Client: The target is a bacterial carboxymuconolactone decarboxylase-like domain-containing protein: MLTYKIYNEETAPEYAKETLKGYTKKYGFIPNVMGVAAESQAALETYTNAVEVLGNSTLTPAEQQVLYLTVSYENECKYCVAAHTTVGKMFEVNDEVLNDLRNGKEVKDSKLNELIKFTRLVVKNRGRVNAEQVNAFIEAGYSKGNIFDVITVVATKTISNYINHIVETPVDNAFEANLWQGK

The starting antibody Fv, numbered sequentially along each chain, is: VH: EVQLVESGPALVKPTQTLTLTCSFSGFSLTDGRNYFSWIRQPPGKALEWLALILIDGPGDYITYSSSLKTRLTISKDTSKSQVVLTMTNMDPVDTATYYCARKKGPPTYSGKPEHLWGRGTLVTVSS VL: QPVLTQPPSASGTPGQRVTISCSGSSSKIGGYEVSWYQQVPGTAPKLLIYGSSNRPSGVPDRFSGSKSATSASLAISGLQSEDEADYYCAALDNSFLPQWVFGGGTKLTVL

Backbone model:
């Protein structure tokens, strides 16, 4: 039976030590999914860098947390739903939005709902969206660049969501207040 | 009546540690999210955010200004209705009025945030 | 960490409309949720605008906020003498953990 380590700053491969130290500095701990991802330099660095460059998006911090949660719900990742519910609160996403997302519902804010709908279509259809669906997203006030930001989020969260499926990554204490039982 | 009152020393010597207390009253921590921030303002200058603690029922979440993180610690004392900031290695450039601010997050789509600041406390760092 | 730039001063006469701008040191102001604060000299700041354009209870509708891809703006219509104050924009930086950043402030004089 294959087992998976949750690396820390001391036990990680050399290529991962600096990146894991960065998580400790930024969060006060290393999220378990990152400790697991340290088994692969490509997985750890790609995820870490993608989240960093998404900071340059015109999507607000709250909208980005909504995206992370939406993708993680669609990919059925219990770990990431718990984590992004928690971080979503830190970025002031209101409880009704978080609850709607955790139950697969539409949200009441019409612009935010168009972001969520478009993202769900991209995930469910493997990127196959029609011109009418793209136009609805743009008309809601999102840019062409935001289309590719959504794709970037989908790709980034697929890394963590799928690692967590294979590893059955335990939820960190920091996220235990927001556990999710699945769809 | 909702109140936030900052307290601490008016004078601190260089290299000493500053401890500030935000005493709060007139609201419950149990009916929603409570975001407590410390913000400072040097005389005649702009506001600068220092730290935040989110108190949210079973969990608390903390974040610090990235430039000052190594000098700052924020904590709560629920039994005394206080939020506490500690800042190490004080320097004359840290002379400022220090504010405690509380934001009650919106629990619903129709809720509006409440955002209240204390009156501030002046801390002078001088030999 | 981004720098939010405001004009250091602004002025107007009673009844006029005044606009105070807030721009980021980078092009990513459009990704920020912007708040505006009023500080009357000798007092603590007071929230005027949150979420870029929303007013909390008790703030008159002559205060309005807006945001574009490159800047945020506070508009004060029907200027009154009690509007003489310092005005600060603030934004939540779009990073791994939230970082709140304040602008340098704008001193509004009512002539």
């Amino acid at each position: 039976m294959l087992t998976y380590k949750i690396y820390n700053e001391e036990t990680a491969p050399e290529y991962a030590k600096e990146t894991l130290k960065g998580y400790t500095k930024k969060y006060g701990f290393i999220p378990n999914v990152m400790g697991v991802a340290a088994e692969s330099q490509a997985a750890l660095e790609t995820y870490t860098n993608a989240v960093e460059v998404l900071g340059n998006s015109t999507l607000t911090p709250a909208e980005q947390q909504v995206l992370y949660l939406t993708v993680s719900y669609e990919n059925e990742c219990k770990y990431c739903v718990a984590a992004h519910t928690t971080v979503g609160k830190m970025f002031e996403v209101n409880d009704e939005v978080l609850n709607d997302l955790r139950n697969g519902k539409e949200v009441k804010d019409s612009k935010l709902n168009e972001l969520i709908k478009f993202t769900r279509l991209v995930v469910k259809n493997r990127g196959r969206v029609n011109a009418e669906q793209v136009n609805a997203f743009i008309e809601a006030g999102y840019s062409k660049g935001n289309i590719f930001d959504v794709i970037t989020v989908v790709a980034t969260k697929t890394i963590s969501n799928y690692i967590n499926h294979i590893v059955e990554t335990p939820v960190d204490n920091a996220f235990e207040a927001n556990l999710w039982q699945g769809k | 009546e909702v109140q936030l009152v900052e307290s601490g020393p008016a004078l601190v010597k260089p290299t000493q540690t500053l401890t500030l207390t935000c005493s709060f009253s007139g609201f419950s921590l149990t009916d929603g999210r409570n975001y407590f921030s410390w913000i400072r303002q040097p005389p005649g200058k702009a506001l600068e955010w220092l730290a935040l603690i989110l108190i949210d029922g079973p969990g608390d979440y903390i974040t610090y200004s990235s430039s000052l993180k190594t000098r700052l610690t924020i904590s709560k004392d629920t039994s005394k209705s206080q939020v506490v900031l500690t800042m190490t290695n004080m320097d004359p450039v840290d002379t400022a009025t220090y504010y405690c601010a509380r934001k009650k997050g919106p629990p619903t789509y129709s809720g509006k945030p409440e955002h209240l600041w204390g009156r501030g406390t002046l801390v002078t760092v001088s030999s | 960490q981004p720098v939010l730039t405001q004009p250091p001063s602004a002025s107007g006469t009673p009844g006029q409309r005044v606009t105070i701008s807030c721009s980021g040191s980078s092009s990513k102001i459009g990704g920020y949720e912007v708040s505006w604060y009023q500080q009357v000299p000798g007092t603590a700041p007071k929230l005027l605008i949150y979420g870029s354009s929303n007013r909390p209870s008790g703030v008159p509708d002559r205060f309005s906020g807006s945001k574009s891809a490159t800047s945020a703006s506070l508009a004060i219509s029907g200027l009154q003498s009690e509007d003489e104050a310092d005005y600060y924009c603030a934004a939540l930086d779009n990073s791994f953990l939230p970082q709140w950043v304040f602008g340098g402030g704008t001193k509004l004089t009512v002539l």

Consultant: All structures and binding effects here are computed, not measured, and may be mistaken.

Client: The first step is heavy R33E/Y109F with light N94T. Heavy Arg33 pairs with target Asp95, heavy Tyr109 hydrogen-bonds to target Asp100, and light Asn94 to the target's Leu59 backbone. Stronger or weaker binding?

Consultant: Much weaker, by prediction, with no reliable pose. Glutamate may repel target Asp95, and phenylalanine lacks tyrosine's hydrogen-bonding hydroxyl, but the effects can't be separated.

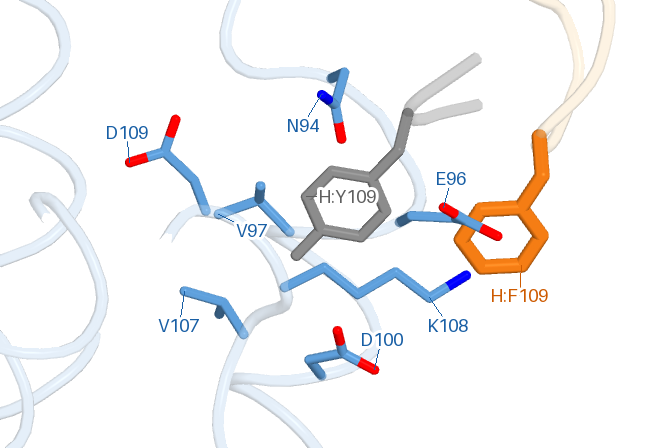
Heavy Y109F, overlaid on the parent pose near target Glu96 and Asp100, with old side chains gray, new ones orange and target residues blue. Throughout, dashed lines are the polar contacts of just the one model drawn; a bond that most other predictions lack is treated as absent in the text.

Client: In light N94S/L97W, Asn94 starts against target Gly55 and Pro61, and Leu97 against target Lys26, Tyr27 and Met90. Does the antibody bind better?

Consultant: Yes, it is predicted to, and this becomes the parent sequence. Light Ser94 hydrogen-bonds to the target's Gly55 backbone, while light Trp97 meets target Tyr27, Val87 and Met90. The larger ring plausibly fills this hydrophobic patch better.

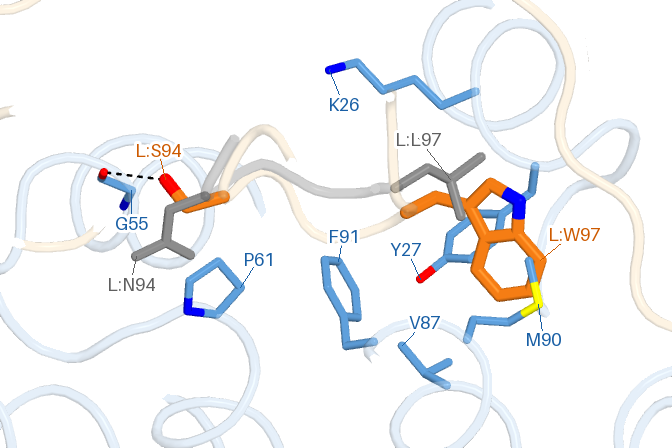
Light N94S/L97W with target Tyr27, Gly55, Val87 and Met90.

Client: Light W97F/P98I replaces that tryptophan and a proline resting on target Met90 and Phe91. What happens to engagement?

Consultant: Probably far weaker engagement. Light Phe97 reaches target Lys26 and Tyr27 but misses Val87 and Met90. Light Ile98 keeps proline's partners, though it may not hold the loop's shape.

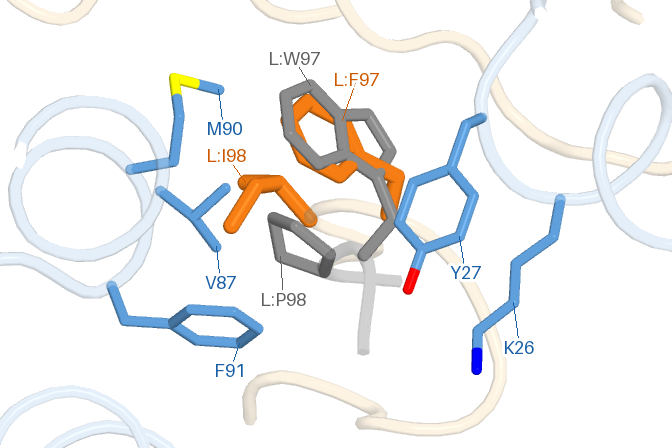
Light W97F/P98I with target Tyr27, Val87, Met90 and Phe91.

Client: Take heavy Y35T/L54V/Y61L. Tyr35 hydrogen-bonds to the target's Lys89 backbone, Leu54 touches target Lys89 and Met90, and Tyr61 lies on target Thr86 and Met90, bonding to Asn178. Should we expect improvement?

Consultant: No, expect a decline. Heavy Thr35 and Val54 make no lasting contact, and heavy Leu61 keeps the packing without the hydrogen bond. These side chains seem too short.

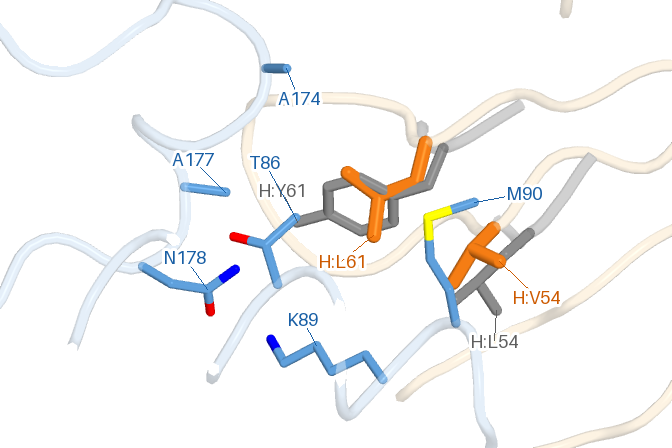
Heavy L54V/Y61L with target Thr86, Lys89, Met90 and Asn178.

Client: Consider heavy L54D with light F96I/P98Y. Light Phe96 sits against target Tyr23, Tyr27 and Val51, while heavy Leu54 and light Pro98 both touch target Met90. Is affinity lost?

Consultant: Yes, predicted affinity falls sharply, and no dependable pose emerges. A charge beside target Met90, a lost aromatic ring or a bulky replacement for proline could each be responsible.

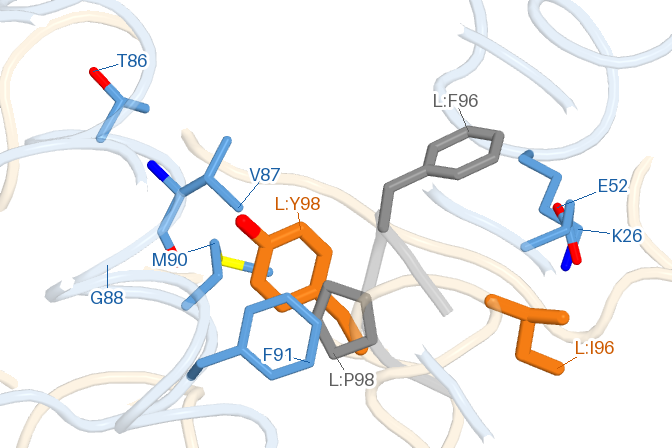
Light F96I/P98Y, overlaid on the parent pose near target Lys26, Met90 and Phe91.

Client: Next is heavy Y61F with light L92K/S95V. Heavy Tyr61 bonds to target Asn178, light Leu92 leans on target Phe91, and light Ser95 grazes target Lys26 and Phe91. Stronger or weaker?

Consultant: Weaker, in the model. Light Lys92 gains a salt bridge to target Glu92, and light Val95 a backbone hydrogen bond to target Gln65. However, heavy Phe61 cannot bond to target Asn178, and light Trp97 leaves target Met90. Those losses may outweigh the gains.

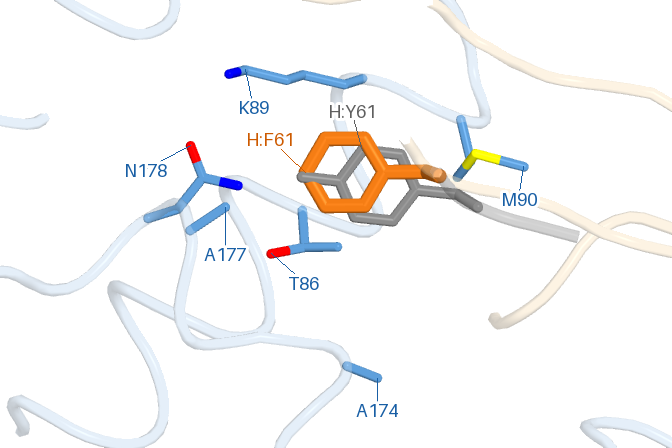
Heavy Y61F with target Thr86, Met90 and Asn178.

Client: Is binding better with light L92V/S94Y? Leu92 contacts target Phe91, and Ser94 bonds to the target's Gly55 backbone.

Consultant: No, it is predicted to be worse. Light Val92 apparently falls short of target Phe91. Light Tyr94 reaches that ring and target Pro61, but gives up the hydrogen bond.

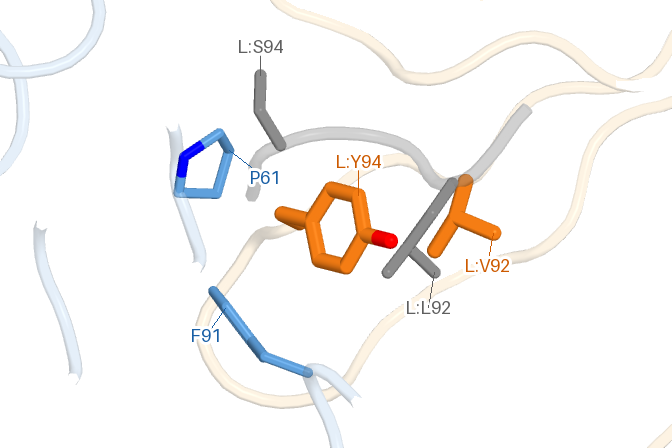
Light L92V/S94Y near target Pro61 and Phe91, with the parent overlaid on the new pose.

Client: Now heavy P107K with light E33D/S95G. Heavy Pro107 skims target Glu96, light Glu33 touches target Thr60, and light Ser95 is only marginally involved. How does engagement respond?

Consultant: It probably strengthens, and all three changes carry forward. Heavy Lys107 forms a backbone-to-backbone hydrogen bond with target Glu96, perhaps helped by having the amide hydrogen proline lacks. Light Asp33 and Gly95 make little contact, so their contribution is unclear.

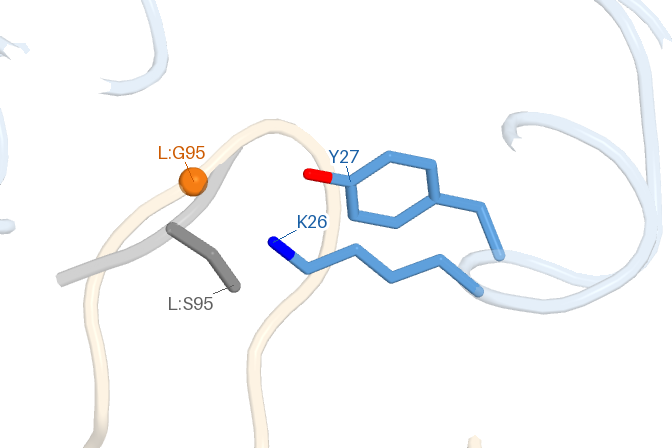
Light S95G with target Lys26 and Tyr27.

Client: What about heavy R33M with light W100Y? Heavy Arg33 pairs with target Asp95 and bonds to the target backbone at Lys89 and Val93; light Trp100 just brushes target Glu92. Should that improve things?

Consultant: Yes, improvement is expected, giving a new parent sequence. Heavy Met33 rests against target Lys89 and Asp95, and light Tyr100 hydrogen-bonds to target Glu92. Heavy Thr108 and light Phe96 also gain backbone bonds, to target Asn94 and Tyr27 respectively. Together these may repay the loss of arginine's polar contacts.

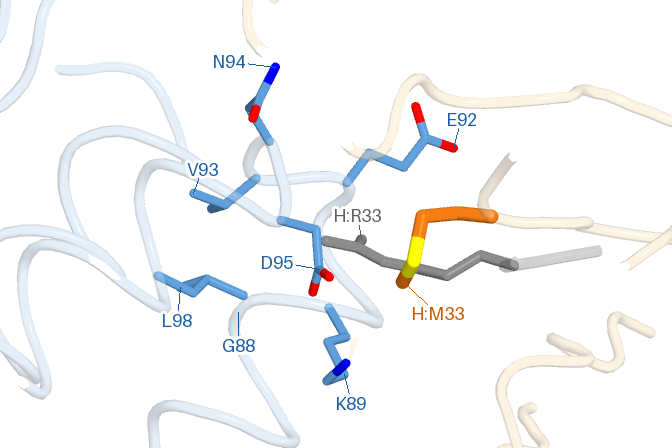
Heavy R33M with target Lys89, Val93 and Asp95.

Client: In light S52N/Q99K, Ser52 has no consistent partner and Gln99 grazes target Lys26. Does the variant lose affinity?

Consultant: Yes, according to the prediction. Light Asn52 stays out of contact, and light Lys99 still only grazes target Lys26. Repulsion between the lysines is possible, but the contacts explain little.

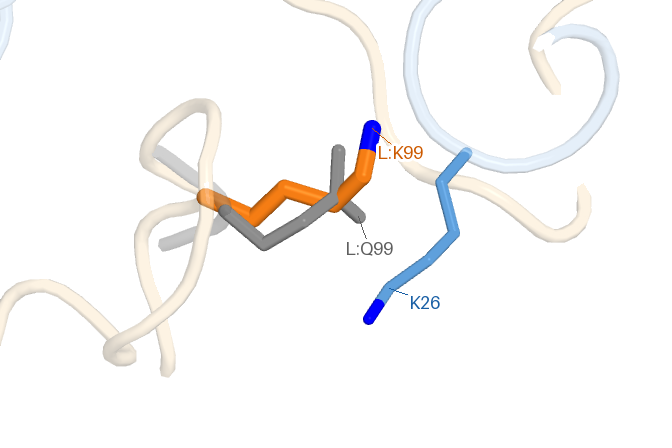
Light Q99K with target Lys26.

Client: Then heavy K107R with light S94N/F96L. Heavy Lys107 now only skims target Asp95 and Glu96, light Ser94 touches target Pro61, and light Phe96 spans target Tyr23, Tyr27, Tyr47, Thr48 and Val51. Stronger or weaker?

Consultant: The modelled binding is weaker. Heavy Arg107 gains a salt bridge to target Asp95 and light Asn94 adds target Gly55, but light Leu96 loses target Tyr47 and Thr48. Leucine may underfill that aromatic pocket.

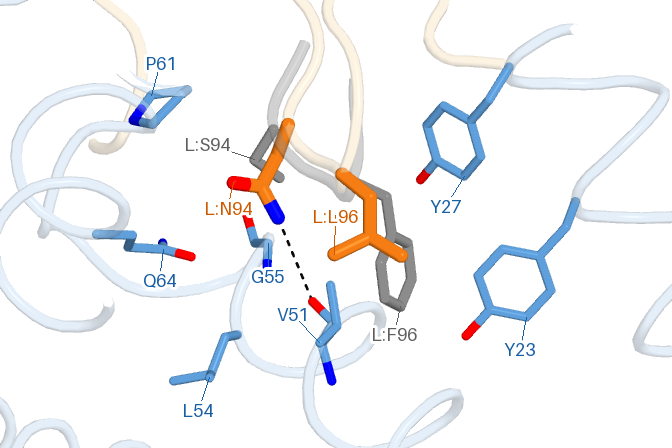
Light S94N/F96L with target Tyr23, Tyr27, Val51, Gly55 and Pro61.

Client: Does light G30S/L92P/P98L bind better? Gly30 is just within reach of target Thr58, Leu92 touches target Phe91 and Glu92, and Pro98 target Met90 and Phe91.

Consultant: No, the prediction is far worse, without a trustworthy pose. Adding one proline and removing another could distort light CDR3, though the glycine change may matter too.

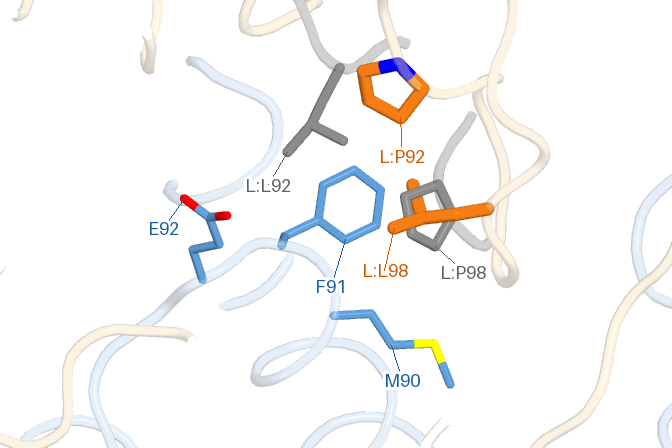
Light L92P/P98L with target Met90, Phe91 and Glu92.

Client: Try heavy D56E with light Q99K. Heavy Asp56 pairs with target Lys89 but lies near the like-charged target Asp95; light Gln99 brushes target Lys26. What follows for engagement?

Consultant: It is probably much weaker. Heavy Glu56 keeps the salt bridge, and light Lys99 remains at the edge of target Lys26. The contacts don't account for so large a drop, though Lys99 has now appeared in two declines.

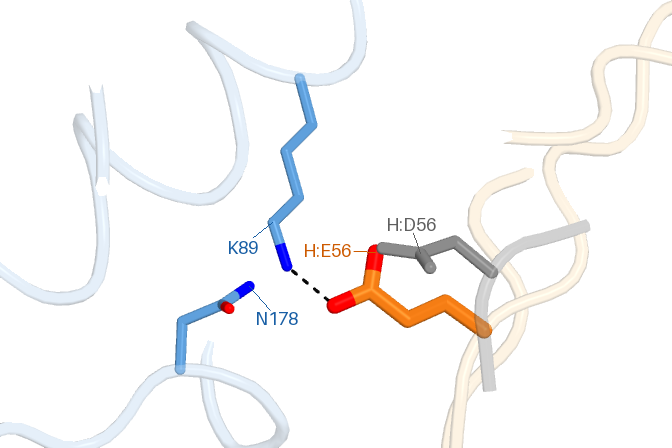
Heavy D56E with target Lys89 and Asn178.

Client: And heavy D56E with light S52N/D93M? Heavy Asp56 pairs with target Lys89, light Ser52 has no regular contact, and light Asp93 grazes target Lys26, Pro61 and Phe91. Should we expect improvement?

Consultant: Yes, a gain is expected, and the changes are kept. Heavy Glu56 holds the salt bridge without crowding target Asp95. Light Asn52 brushes target Thr60, and light Met93 target Pro61 and Phe91, nonpolar neighbors that may suit it better than aspartate. Glu56 and Asn52 each accompanied light Lys99 earlier, which casts suspicion on that lysine, although Met93 could be compensating here.

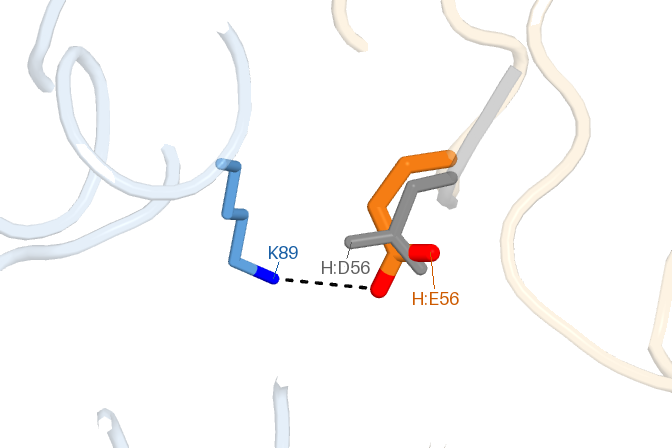
Heavy D56E with target Lys89.

Client: Which design is best overall?

Consultant: That one, with a confidently modelled interface and far better predicted binding than the start. It carries heavy R33M/D56E/P107K and light E33D/S52N/D93M/N94S/S95G/L97W/W100Y: VH: EVQLVESGPALVKPTQTLTLTCSFSGFSLTDGMNYFSWIRQPPGKALEWLALILIEGPGDYITYSSSLKTRLTISKDTSKSQVVLTMTNMDPVDTATYYCARKKGPKTYSGKPEHLWGRGTLVTVSS VL: QPVLTQPPSASGTPGQRVTISCSGSSSKIGGYDVSWYQQVPGTAPKLLIYGNSNRPSGVPDRFSGSKSATSASLAISGLQSEDEADYYCAALMSGFWPQYVFGGGTKLTVL

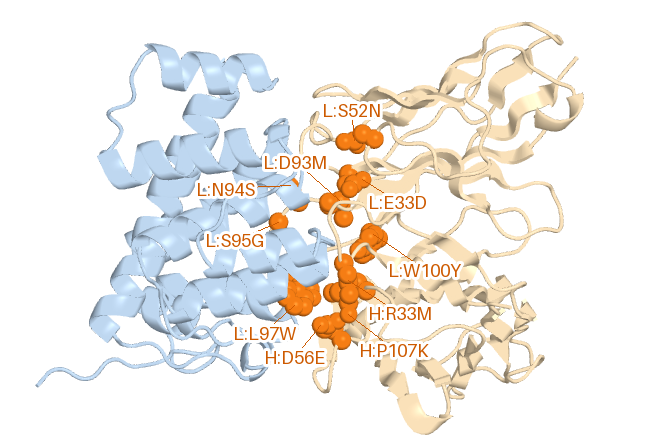
The final complex, with the target pale blue, the antibody pale orange and changed side chains as orange spheres.

Client: What does this target want from a binder?

Consultant: The predictions favor large hydrophobic groups on light CDR3: Phe96 among target Tyr23, Tyr27, Tyr47 and Val51, and Trp97 reaching target Val87 and Met90. Light Leu92 and Pro98 cover target Phe91, with a small serine at light 94 beside target Pro61.

Around that core, they favor hydrogen-bonding tyrosines: heavy 35 to the target's Lys89 backbone, heavy 61 to target Asn178, heavy 109 to target Asp100, and light 100 to target Glu92. Heavy Glu56 and Lys103 complement the charges of target Lys89 and Glu92, while heavy 33 can be a neutral methionine.

They disfavor shrinking the aromatic residues, replacing light Pro98, acids at heavy 33 or 54, and lysine at light 99. An added salt bridge does not guarantee a gain. Since every step combines changes, each single-position preference remains an inference.